# Antibody Fv designs against a RelE/ParE family toxin

The target is a type II toxin-antitoxin system RelE/ParE family toxin from the DPANN group, possibly a single domain of it.

Target sequence: MSYQLKWSNLALESLEKLPFEIAERILKKLDQVKENPKHFIEGLVGLDFKKVRVGDYRVLVDLLENEKIIAIRDLGHRKNIYKKYKTD

Starting Fv, with heavy (H:) and light (L:) chains each numbered sequentially: VH: QVQLKESGPGLVAPSQSLSITCTVSGFSLTKNNVHWVRQPPGKGLEWLGVIFSRGRTYYNSALMSRLSINRDNSKSQVFLKLNSLQTDDTAIYYCARSLSIVSPYFDYWGQGTLVTVSA VL: DIQMTQSPASLSASVGETVTITCRASENIYDHVAWYQHKQGKSPQLLVYNADNLAEGVPSRFSGSGSGTQFSLKINSLQPEDFGSYYCQHTFTVDFTFGGGTKLEIK

Predicted complex (target, then binder):
């Protein structure tokens, strides 16, 4: 059974602000991720959520293995996205 | 209540241009996407194009030289224009909504408007 | 553009029968398929999205399945109101191509 994507409101807003070509690349990558999540989803040091890399962009996710859900928290350019989530 | 309604000319001569207006209610054109679809008599559905919530347009590659989609957000209207009409452009024309780039399927459709291209 | 090859083009069946309509995509589209019902004189109506999700208000006798390039719409225990035309559509890229349609008629 393949994973289901669940989009937070913040993630949808972030996606819709991107240039269309970048948004499309992210969506196509997420299709691959749904089929093989552990291959593409990486942990983050000091944070309890995970990431997917798409070029210079990062998609912040929770992997809910029991529910078969990839919950999409937020996304953005690698230079900016982590500023919202500093641990200190 | 989400609704879409097409308004078109009915009968148009070949070589002229077709203009159809889709008037929407129950959602904002800046939050959802509007597609155009047609069905020629005795044939299947043919996707024509889309205007996304942010205003970007995409068109059926076979028709893109003759086709344009515009909108007026303040009037909740989307406009389809098809130039250089031929008799095989006779069809029922529909507008339809999709929620977002991540939910691109057409959940609400207008009633359709018949356009006949005849000399 | 991605082609959607739908079969059969027409199908005759009796009330109470189960029918299956198929659609093949020319390339991998994962689960990005929608199915629509189109009755003469009416606008199309969404039945299934993302291959196997039933749209709001659609009877449970309808179901979708498939992934990759092969997809099916199944209608269990046909009712009189189910006769009409059915279309698959890919939603994977911005060409949004429909299948050729299947006309479902009463036998």
């Amino acid at each position: 059974m393949s994973y289901q994507l669940k989009w937070s409101n913040l993630a949808l807003e972030s996606l819709e602000k991107l240039p269309f070509e970048i948004a499309e690349r992210i969506l196509k990558k997420l299709d691959q991720v749904k089929e093989n999540p552990k291959h593409f989803i990486e942990g983050l040091v000091g944070l309890d959520f995970k990431k997917v890399r798409v070029g210079d962009y990062r998609v912040l996710v929770d992997l809910l293995e029991n529910e078969k859900i990839i919950a999409i928290r937020d996304l953005g350019h690698r230079k900016n996205i982590y500023k919202k989530y500093k641990t200190d | 209540q989400v609704q879409l309604k097409e308004s078109g000319p009915g009968l148009v001569a070949p070589s002229q241009s077709l203009s159809i207006t889709c008037t929407v209610s129950g959602f904002s054109l800046t939050k959802n996407n509007v597609h155009w679809v047609r069905q020629p008599p005795g044939k299947g559905l043919e996707w024509l194009g889309v205007i996304f919530s942010r205003g970007r347009t995409y068109y059926n590659s076979a028709l893109m030289s003759r086709l344009s989609i515009n909108r007026d957000n303040s009037k909740s209207q989307v406009f389809l224009k098809l130039n250089s009409l031929q008799t095989d452009d006779t069809a029922i024309y529909y507008c339809a909504r999709s929620l977002s780039i991540v939910s691109p399927y057409f959940d609400y459709w207008g009633q359709g408007t018949l356009v006949t291209v005849s000399a | 553009d991605i082609q959607m090859t739908q079969s059969p083009a027409s199908l005759s069946a009796s009330v109470g029968e189960t029918v299956t309509i198929t659609c093949r995509a020319s390339e991998n589209i994962y689960d990005h398929v929608a199915w629509y019902q189109h009755k003469q004189g009416k606008s199309p109506q969404l039945l299934v999205y993302n291959a196997d999700n039933l749209a709001e208000g659609v009877p449970s006798r309808f179901s979708g399945s498939g992934s990759g390039t092969q997809f099916s719409l199944k209608i269990n225990s046909l009712q009189p109101e189910d006769f009409g035309s059915y279309y698959c559509q890919h939603t994977f890229t911005v060409d949004f191509t429909f299948g050729g349609g299947t006309k479902l008629e009463i036998k």

All structures and binding effects described here come from computation rather than experiment.

## CDR-H2 and the heavy-chain hydrophobic contacts

The first design combines H:Y58F and H:V102Q, and its predicted binding is greatly reduced relative to the starting Fv, which remains the template. In the template, H:Y58 of CDR-H2 rests against target F20, and H:V102 of CDR-H3 against W7, L12 and L27 (unprefixed residues belong to the target throughout). The variant cannot be placed reliably, so its contacts are unknown. A polar amide in a hydrophobic patch seems a likelier problem than a missing tyrosine hydroxyl, although the two changes are not separated.

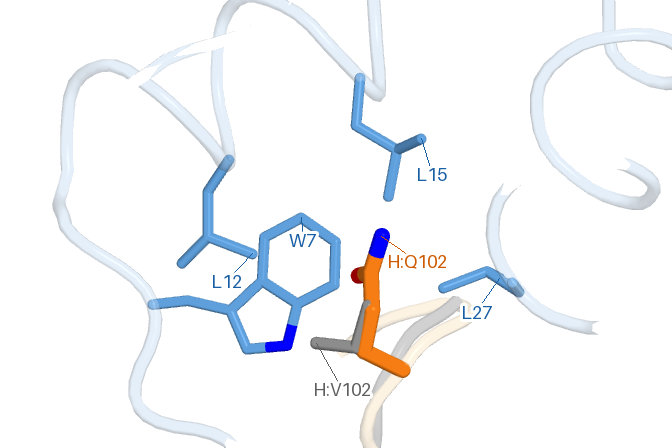
H:V102Q near target W7, L12, L15 and L27, with the variant laid onto the template's pose and the old side chain in gray, the new one in orange and target residues in blue. Throughout, dashed lines are the polar contacts of just the one model drawn; the text counts only contacts that most of the models share.

H:Y58Q alone gives a better predicted binder and becomes the template. The glutamine makes no lasting contact with the target, but H:R56 now lies against F20, while H:I101 and H:V102 lose contact with L27. Removing the ring may give the arginine room to reach F20. An aromatic residue at H:58 appears dispensable, which adds to the suspicion on H:V102Q.

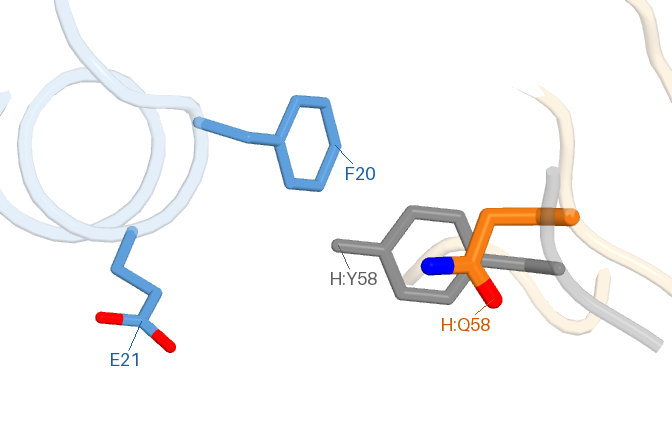
H:Y58Q with target F20 and E21.

## The CDR3 loops and the surface around F20 and E24

With H:P104R and L:V94L, predicted binding is improved again, and both substitutions enter the template. The CDR-H3 proline had no persistent contact, whereas the arginine forms a salt bridge with E24. In CDR-L3, the valine only grazed E24, and the leucine grazes both E24 and F20. Elsewhere, H:R56 gains a salt bridge with E21, H:I101 gains a backbone hydrogen bond to E16, and H:V102 recovers L27. Pairing arginines with these helical glutamates is a plausible source of the gain, though neither substitution is tested alone.

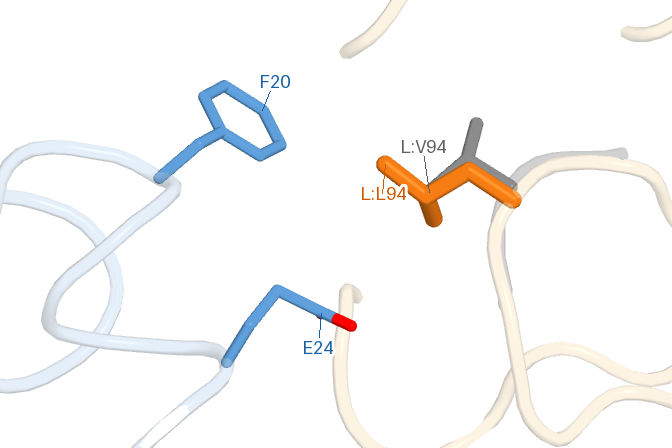
L:V94L with target F20 and E24.

H:L29I, H:R56E and L:F92Y together leave predicted binding essentially unchanged, and the template is kept. Neither residue at H:29, in CDR-H1, engages the target, and tyrosine at L:92 lies against K28 as phenylalanine did. H:E56 gives up the E21 salt bridge but still covers F20, while H:R54 adds a hydrogen bond to the K17 backbone. These retained and added contacts may offset the lost charge pair.

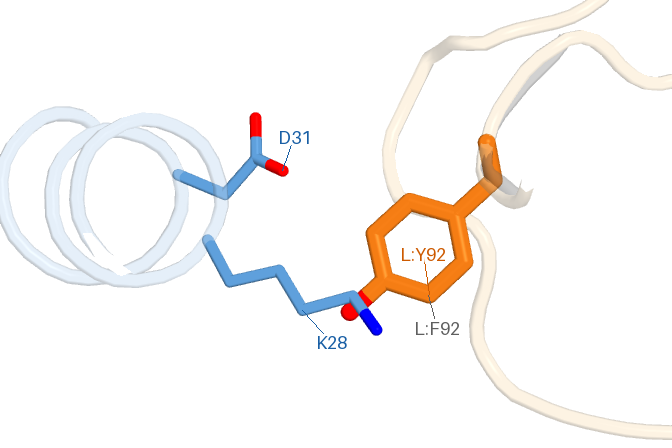
L:F92Y with target K28 and D31.

L:L94Y comes out about level in the prediction and is not adopted. Where leucine made only glancing contacts, tyrosine sits firmly against F20 and E24 and hydrogen-bonds to E24. However, H:F52 loses F20, and H:R56 loses its salt bridge with E21. The larger ring seems to gain its contacts at the heavy chain's expense.

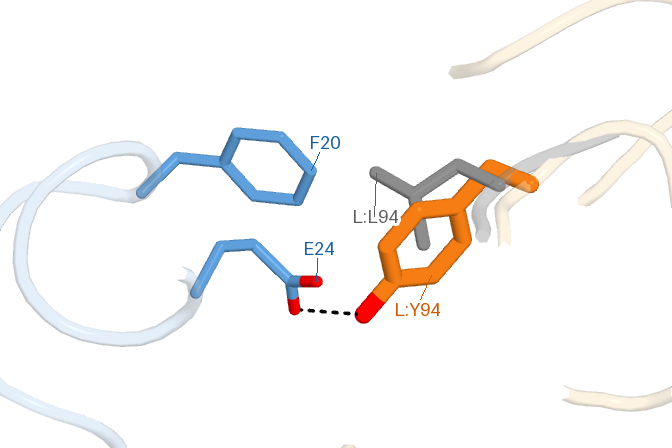
L:L94Y with target F20 and E24.

Pairing H:S103Q with L:F92Y also makes no appreciable difference to predicted binding, so the template stands. Neither serine nor glutamine at H:103 holds a contact with the target, and L:Y92 keeps the packing on K28. H:V102 loses L27, with no evident net cost.

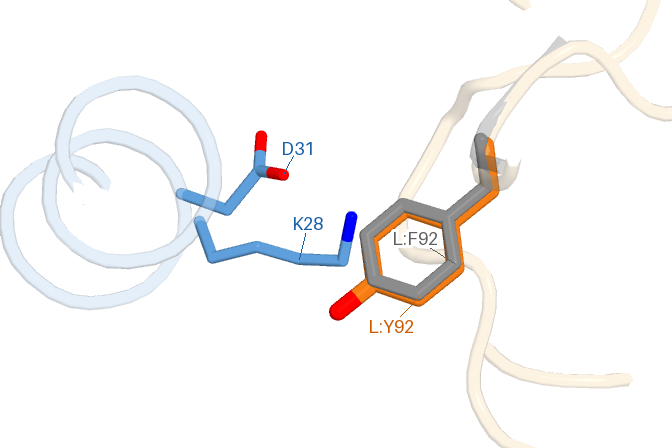
L:F92Y with target K28 and D31.

The design carrying H:R56I, L:Y30T and L:L94F is expected to be a much weaker binder and is set aside. It yields no trustworthy model of the complex. Isoleucine cannot reproduce the salt bridge from H:R56 to E21, threonine lacks the CDR-L1 ring that lay against D31 and E35, and phenylalanine adds bulk beside F20. Since tyrosine is tolerated at L:94, the other two substitutions are the stronger suspects.

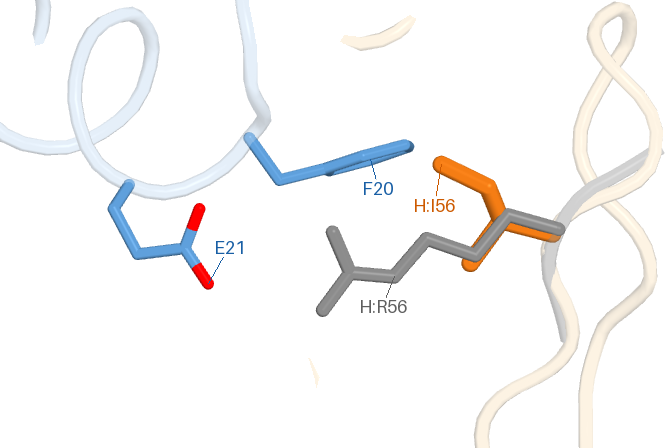
H:R56I near target F20 and E21, with the variant laid onto the template's pose.

## The CDR-H3 tip and neighboring loops

H:F52L, H:S100W and L:T93S leave predicted binding about where it was and are not carried forward. Leucine at H:52 preserves the contact with F20, suggesting that an aliphatic side chain suffices there. Tryptophan at H:100 lies against L12 and E16, where serine only brushed E16, and L:S93 drops the threonine's faint contact with K28. In addition, H:R54 hydrogen-bonds to the K17 backbone, H:I101 regains L27, and the L:F92 backbone hydrogen-bonds to K28. The contacts do not explain why this fuller interface brings no benefit.

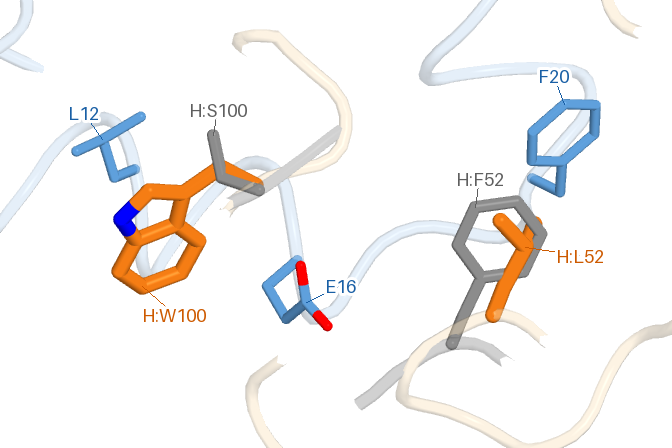
H:S100W and H:F52L with target L12, E16 and F20.

H:I101H with L:T93A comes out behind in the prediction, leaving the template in place. H:I101 packed against L15 and E16 and made a backbone hydrogen bond to E16. Histidine instead contacts F20, A23, E24 and L27, hydrogen-bonding to E24, and the adjacent H:V102 loses L27. Alanine at L:93 loses only a marginal contact with K28, and the L:F92 backbone gains a hydrogen bond to that lysine. The likely cost is the loop tip's lost hold on L15 and E16, for which the polar ring's new contacts may be a poor exchange.

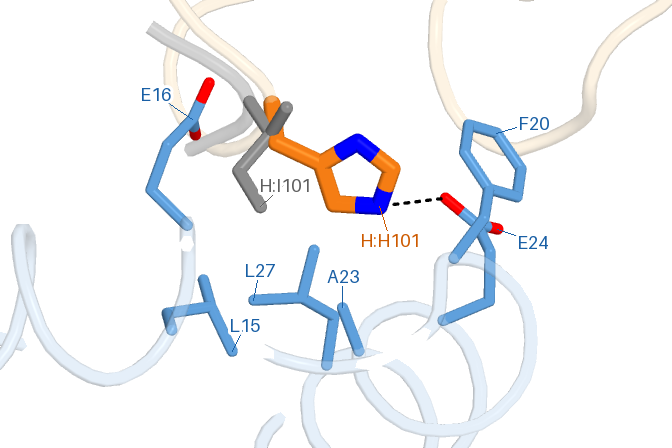
H:I101H with target L15, E16, F20, A23, E24 and L27.

Combining H:R56S, H:S100N and H:V102P produces a far poorer predicted binder, which is not retained. No dependable binding geometry emerges. Serine is too short to replace H:R56 against F20 and E21, and proline could distort the loop that presents H:V102 to W7, L12 and L27. Asparagine replaces a serine that only just reached E16. The loss cannot be assigned to any one of the three.

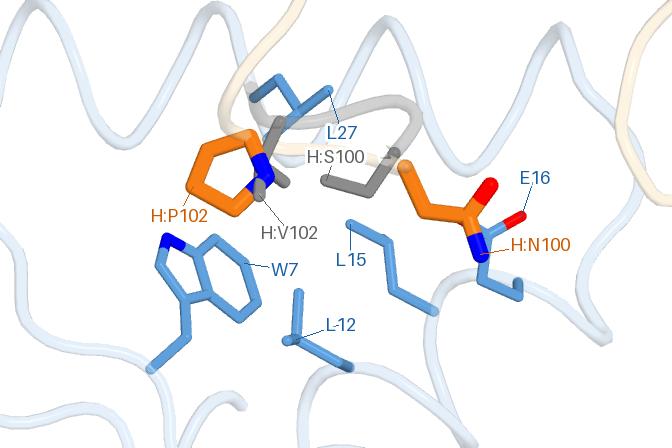
H:V102P and H:S100N near target W7, L12, L15, E16 and L27, with the variant laid onto the template's pose.

## The CDR-H2 and CDR-L3 flanks

H:R56Y by itself sharply reduces predicted binding, and the template keeps its arginine. The Fv shifts on the target, and the tyrosine lies against L27 in place of the arginine's partners, F20 and E21. A rigid, uncharged ring apparently cannot fill the role of a flexible chain that runs along F20 and ends in a positive charge.

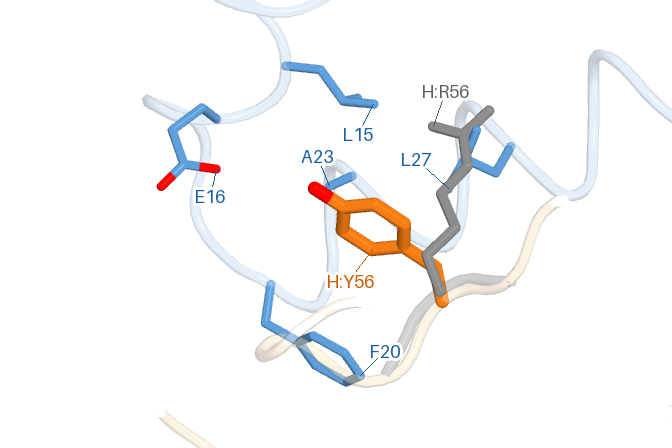
H:R56Y with target L15, E16, F20, A23 and L27, with the old binder laid onto the new pose.

The design with H:F52L, H:Y105W and L:F92Y is expected to be a stronger binder and becomes the template. H:L52 keeps the contact with F20, L:Y92 adds a backbone hydrogen bond to its packing on K28, and H:I101 regains L27. Neither tyrosine nor tryptophan at H:105 contacts the target steadily, so any effect there is probably indirect, perhaps through support of CDR-H3. The other two substitutions each appeared in neutral designs, and the K28 hydrogen bond also forms with phenylalanine. The gain can therefore be credited only to the combination.

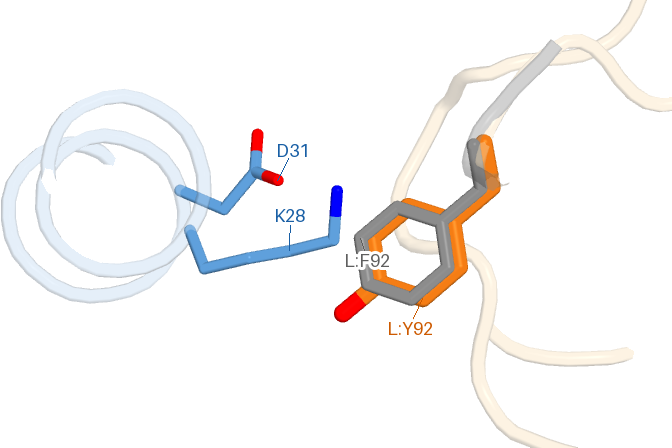
L:F92Y with target K28 and D31.

On this template, H:R56E alone reduces predicted binding and is not taken up. The glutamate keeps neither the packing on F20 nor the salt bridge with E21, and H:L52 loses F20 as well. Repulsion from E21 may contribute, but the same substitution was tolerated in a design where it stayed against F20. Uncovering that ring may thus matter more than the charge alone.

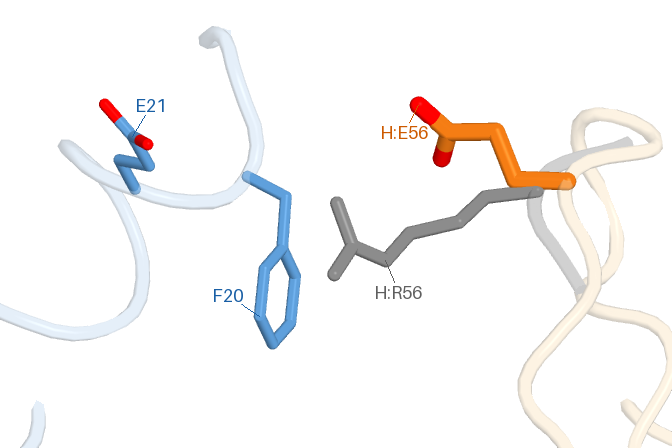
H:R56E with target F20 and E21.

Predicted binding is effectively unchanged by L:T93G, so threonine stays. A faint contact with K28 gives way to an equally faint one with E24, suggesting that this side chain contributes little.

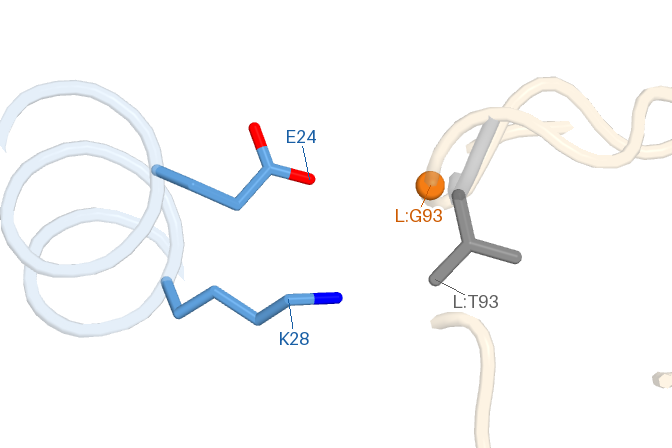
L:T93G with target E24 and K28.

H:N32S, H:R56E and L:T93G together make a poorer predicted binder, and the template is retained. H:32, in CDR-H1, has no stable contact as either asparagine or serine, and L:G93 again just reaches E24. H:E56 loses the salt bridge and only skims F20, and a new contact between H:I101 and F20 evidently does not compensate. The single substitutions point to H:R56E as the main cause.

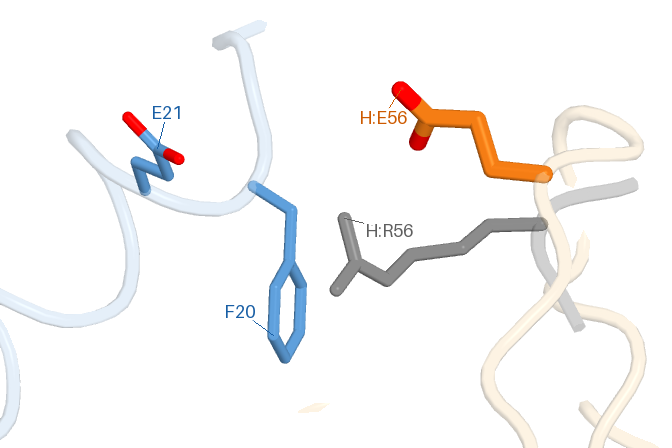
H:R56E with target F20 and E21.

L:T91Y comes out about even with the template in the prediction and is not kept. Neither side chain maintains contact with the target, so the added ring in CDR-L3 appears to be accommodated without serving the interface.

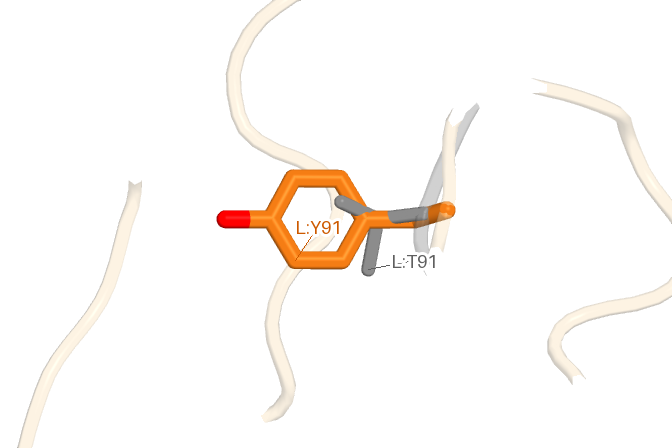
L:T91Y, with no target residue close enough to be drawn.

With H:N32S and H:R56E, predicted binding is reduced, and the template carries on. H:32 again makes no lasting contact, and H:E56 holds neither F20 nor E21. The result resembles that of H:R56E alone, with no sign of rescue by the serine.

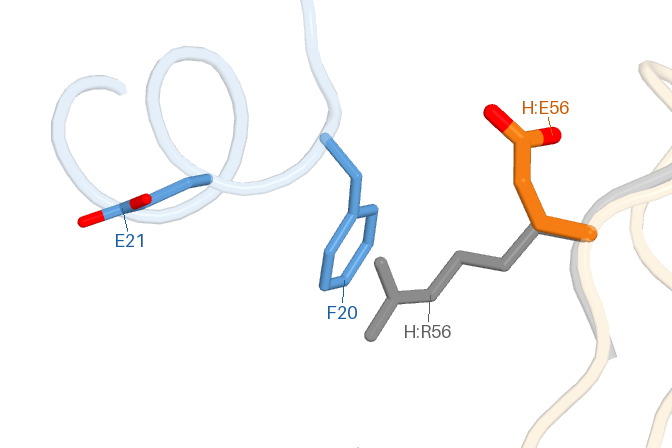
H:R56E with target F20 and E21.

H:R56E with L:D95P leaves predicted binding roughly unchanged, and the template is not replaced. H:E56 lacks the E21 salt bridge, but here it packs against F20 and hydrogen-bonds to its backbone. H:Q58 also reaches F20 and H:S53 hydrogen-bonds to E16, while H:R54 loses its bond to the E16 backbone and H:I101 loses L27. L:95 has no steady target contact before or after, so the proline seems to offset H:R56E indirectly, perhaps by reshaping CDR-L3. In both neutral designs containing H:E56, the glutamate remains well packed on F20.

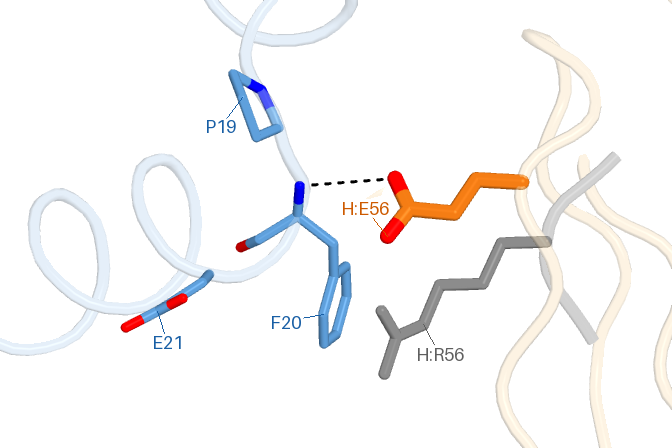
H:R56E with target P19, F20 and E21.

## The resulting interface

The best design carries H:F52L, H:Y58Q, H:P104R, H:Y105W, L:F92Y and L:V94L. Its interface is modelled with confidence, and it is expected to be a much stronger binder than the starting Fv.

Its sequence is: VH: QVQLKESGPGLVAPSQSLSITCTVSGFSLTKNNVHWVRQPPGKGLEWLGVILSRGRTQYNSALMSRLSINRDNSKSQVFLKLNSLQTDDTAIYYCARSLSIVSRWFDYWGQGTLVTVSA VL: DIQMTQSPASLSASVGETVTITCRASENIYDHVAWYQHKQGKSPQLLVYNADNLAEGVPSRFSGSGSGTQFSLKINSLQPEDFGSYYCQHTYTLDFTFGGGTKLEIK

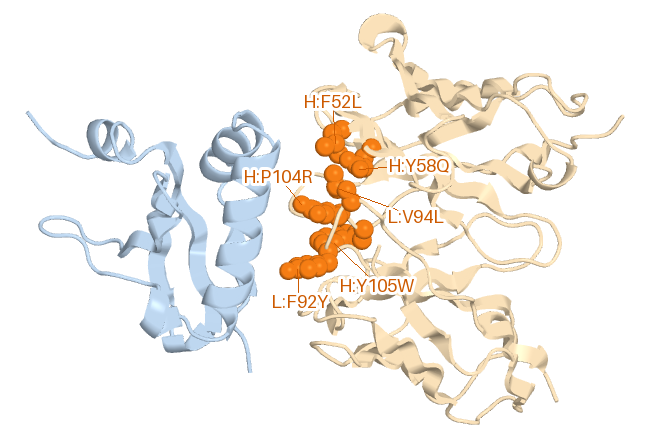
The whole final complex, with the target in pale blue, the binder in pale orange and side chains that differ from the start as orange spheres.

The predictions favor aliphatic residues at the CDR-H3 tip, with H:I101 against L15, E16 and L27, and H:V102 against W7, L12 and L27. They also favor keeping F20 covered, here by H:L52, H:R56 and L:L94. Arginines suit the surrounding glutamates: H:R56 pairs with E21, H:R104 pairs with E24 despite lying near K28, and H:R54 packs against E16 and K17 and hydrogen-bonds to their backbone.

On the light chain, an aromatic residue at L:92 lies against K28, L:Y30 covers D31 and E35, L:H32 hydrogen-bonds to D31, and L:D31 pairs with K34 despite the nearby target D31. The importance of these CDR-L1 contacts is not tested individually.

The predictions argue against polar residues or proline at the CDR-H3 tip, although that evidence comes from combined substitutions. They also favor glutamine over tyrosine at H:58, and disfavor replacing H:R56, especially where its contact with F20 is lost. Designs with extra bulk at H:100, L:91 or L:94 show no predicted advantage, even when they add contacts.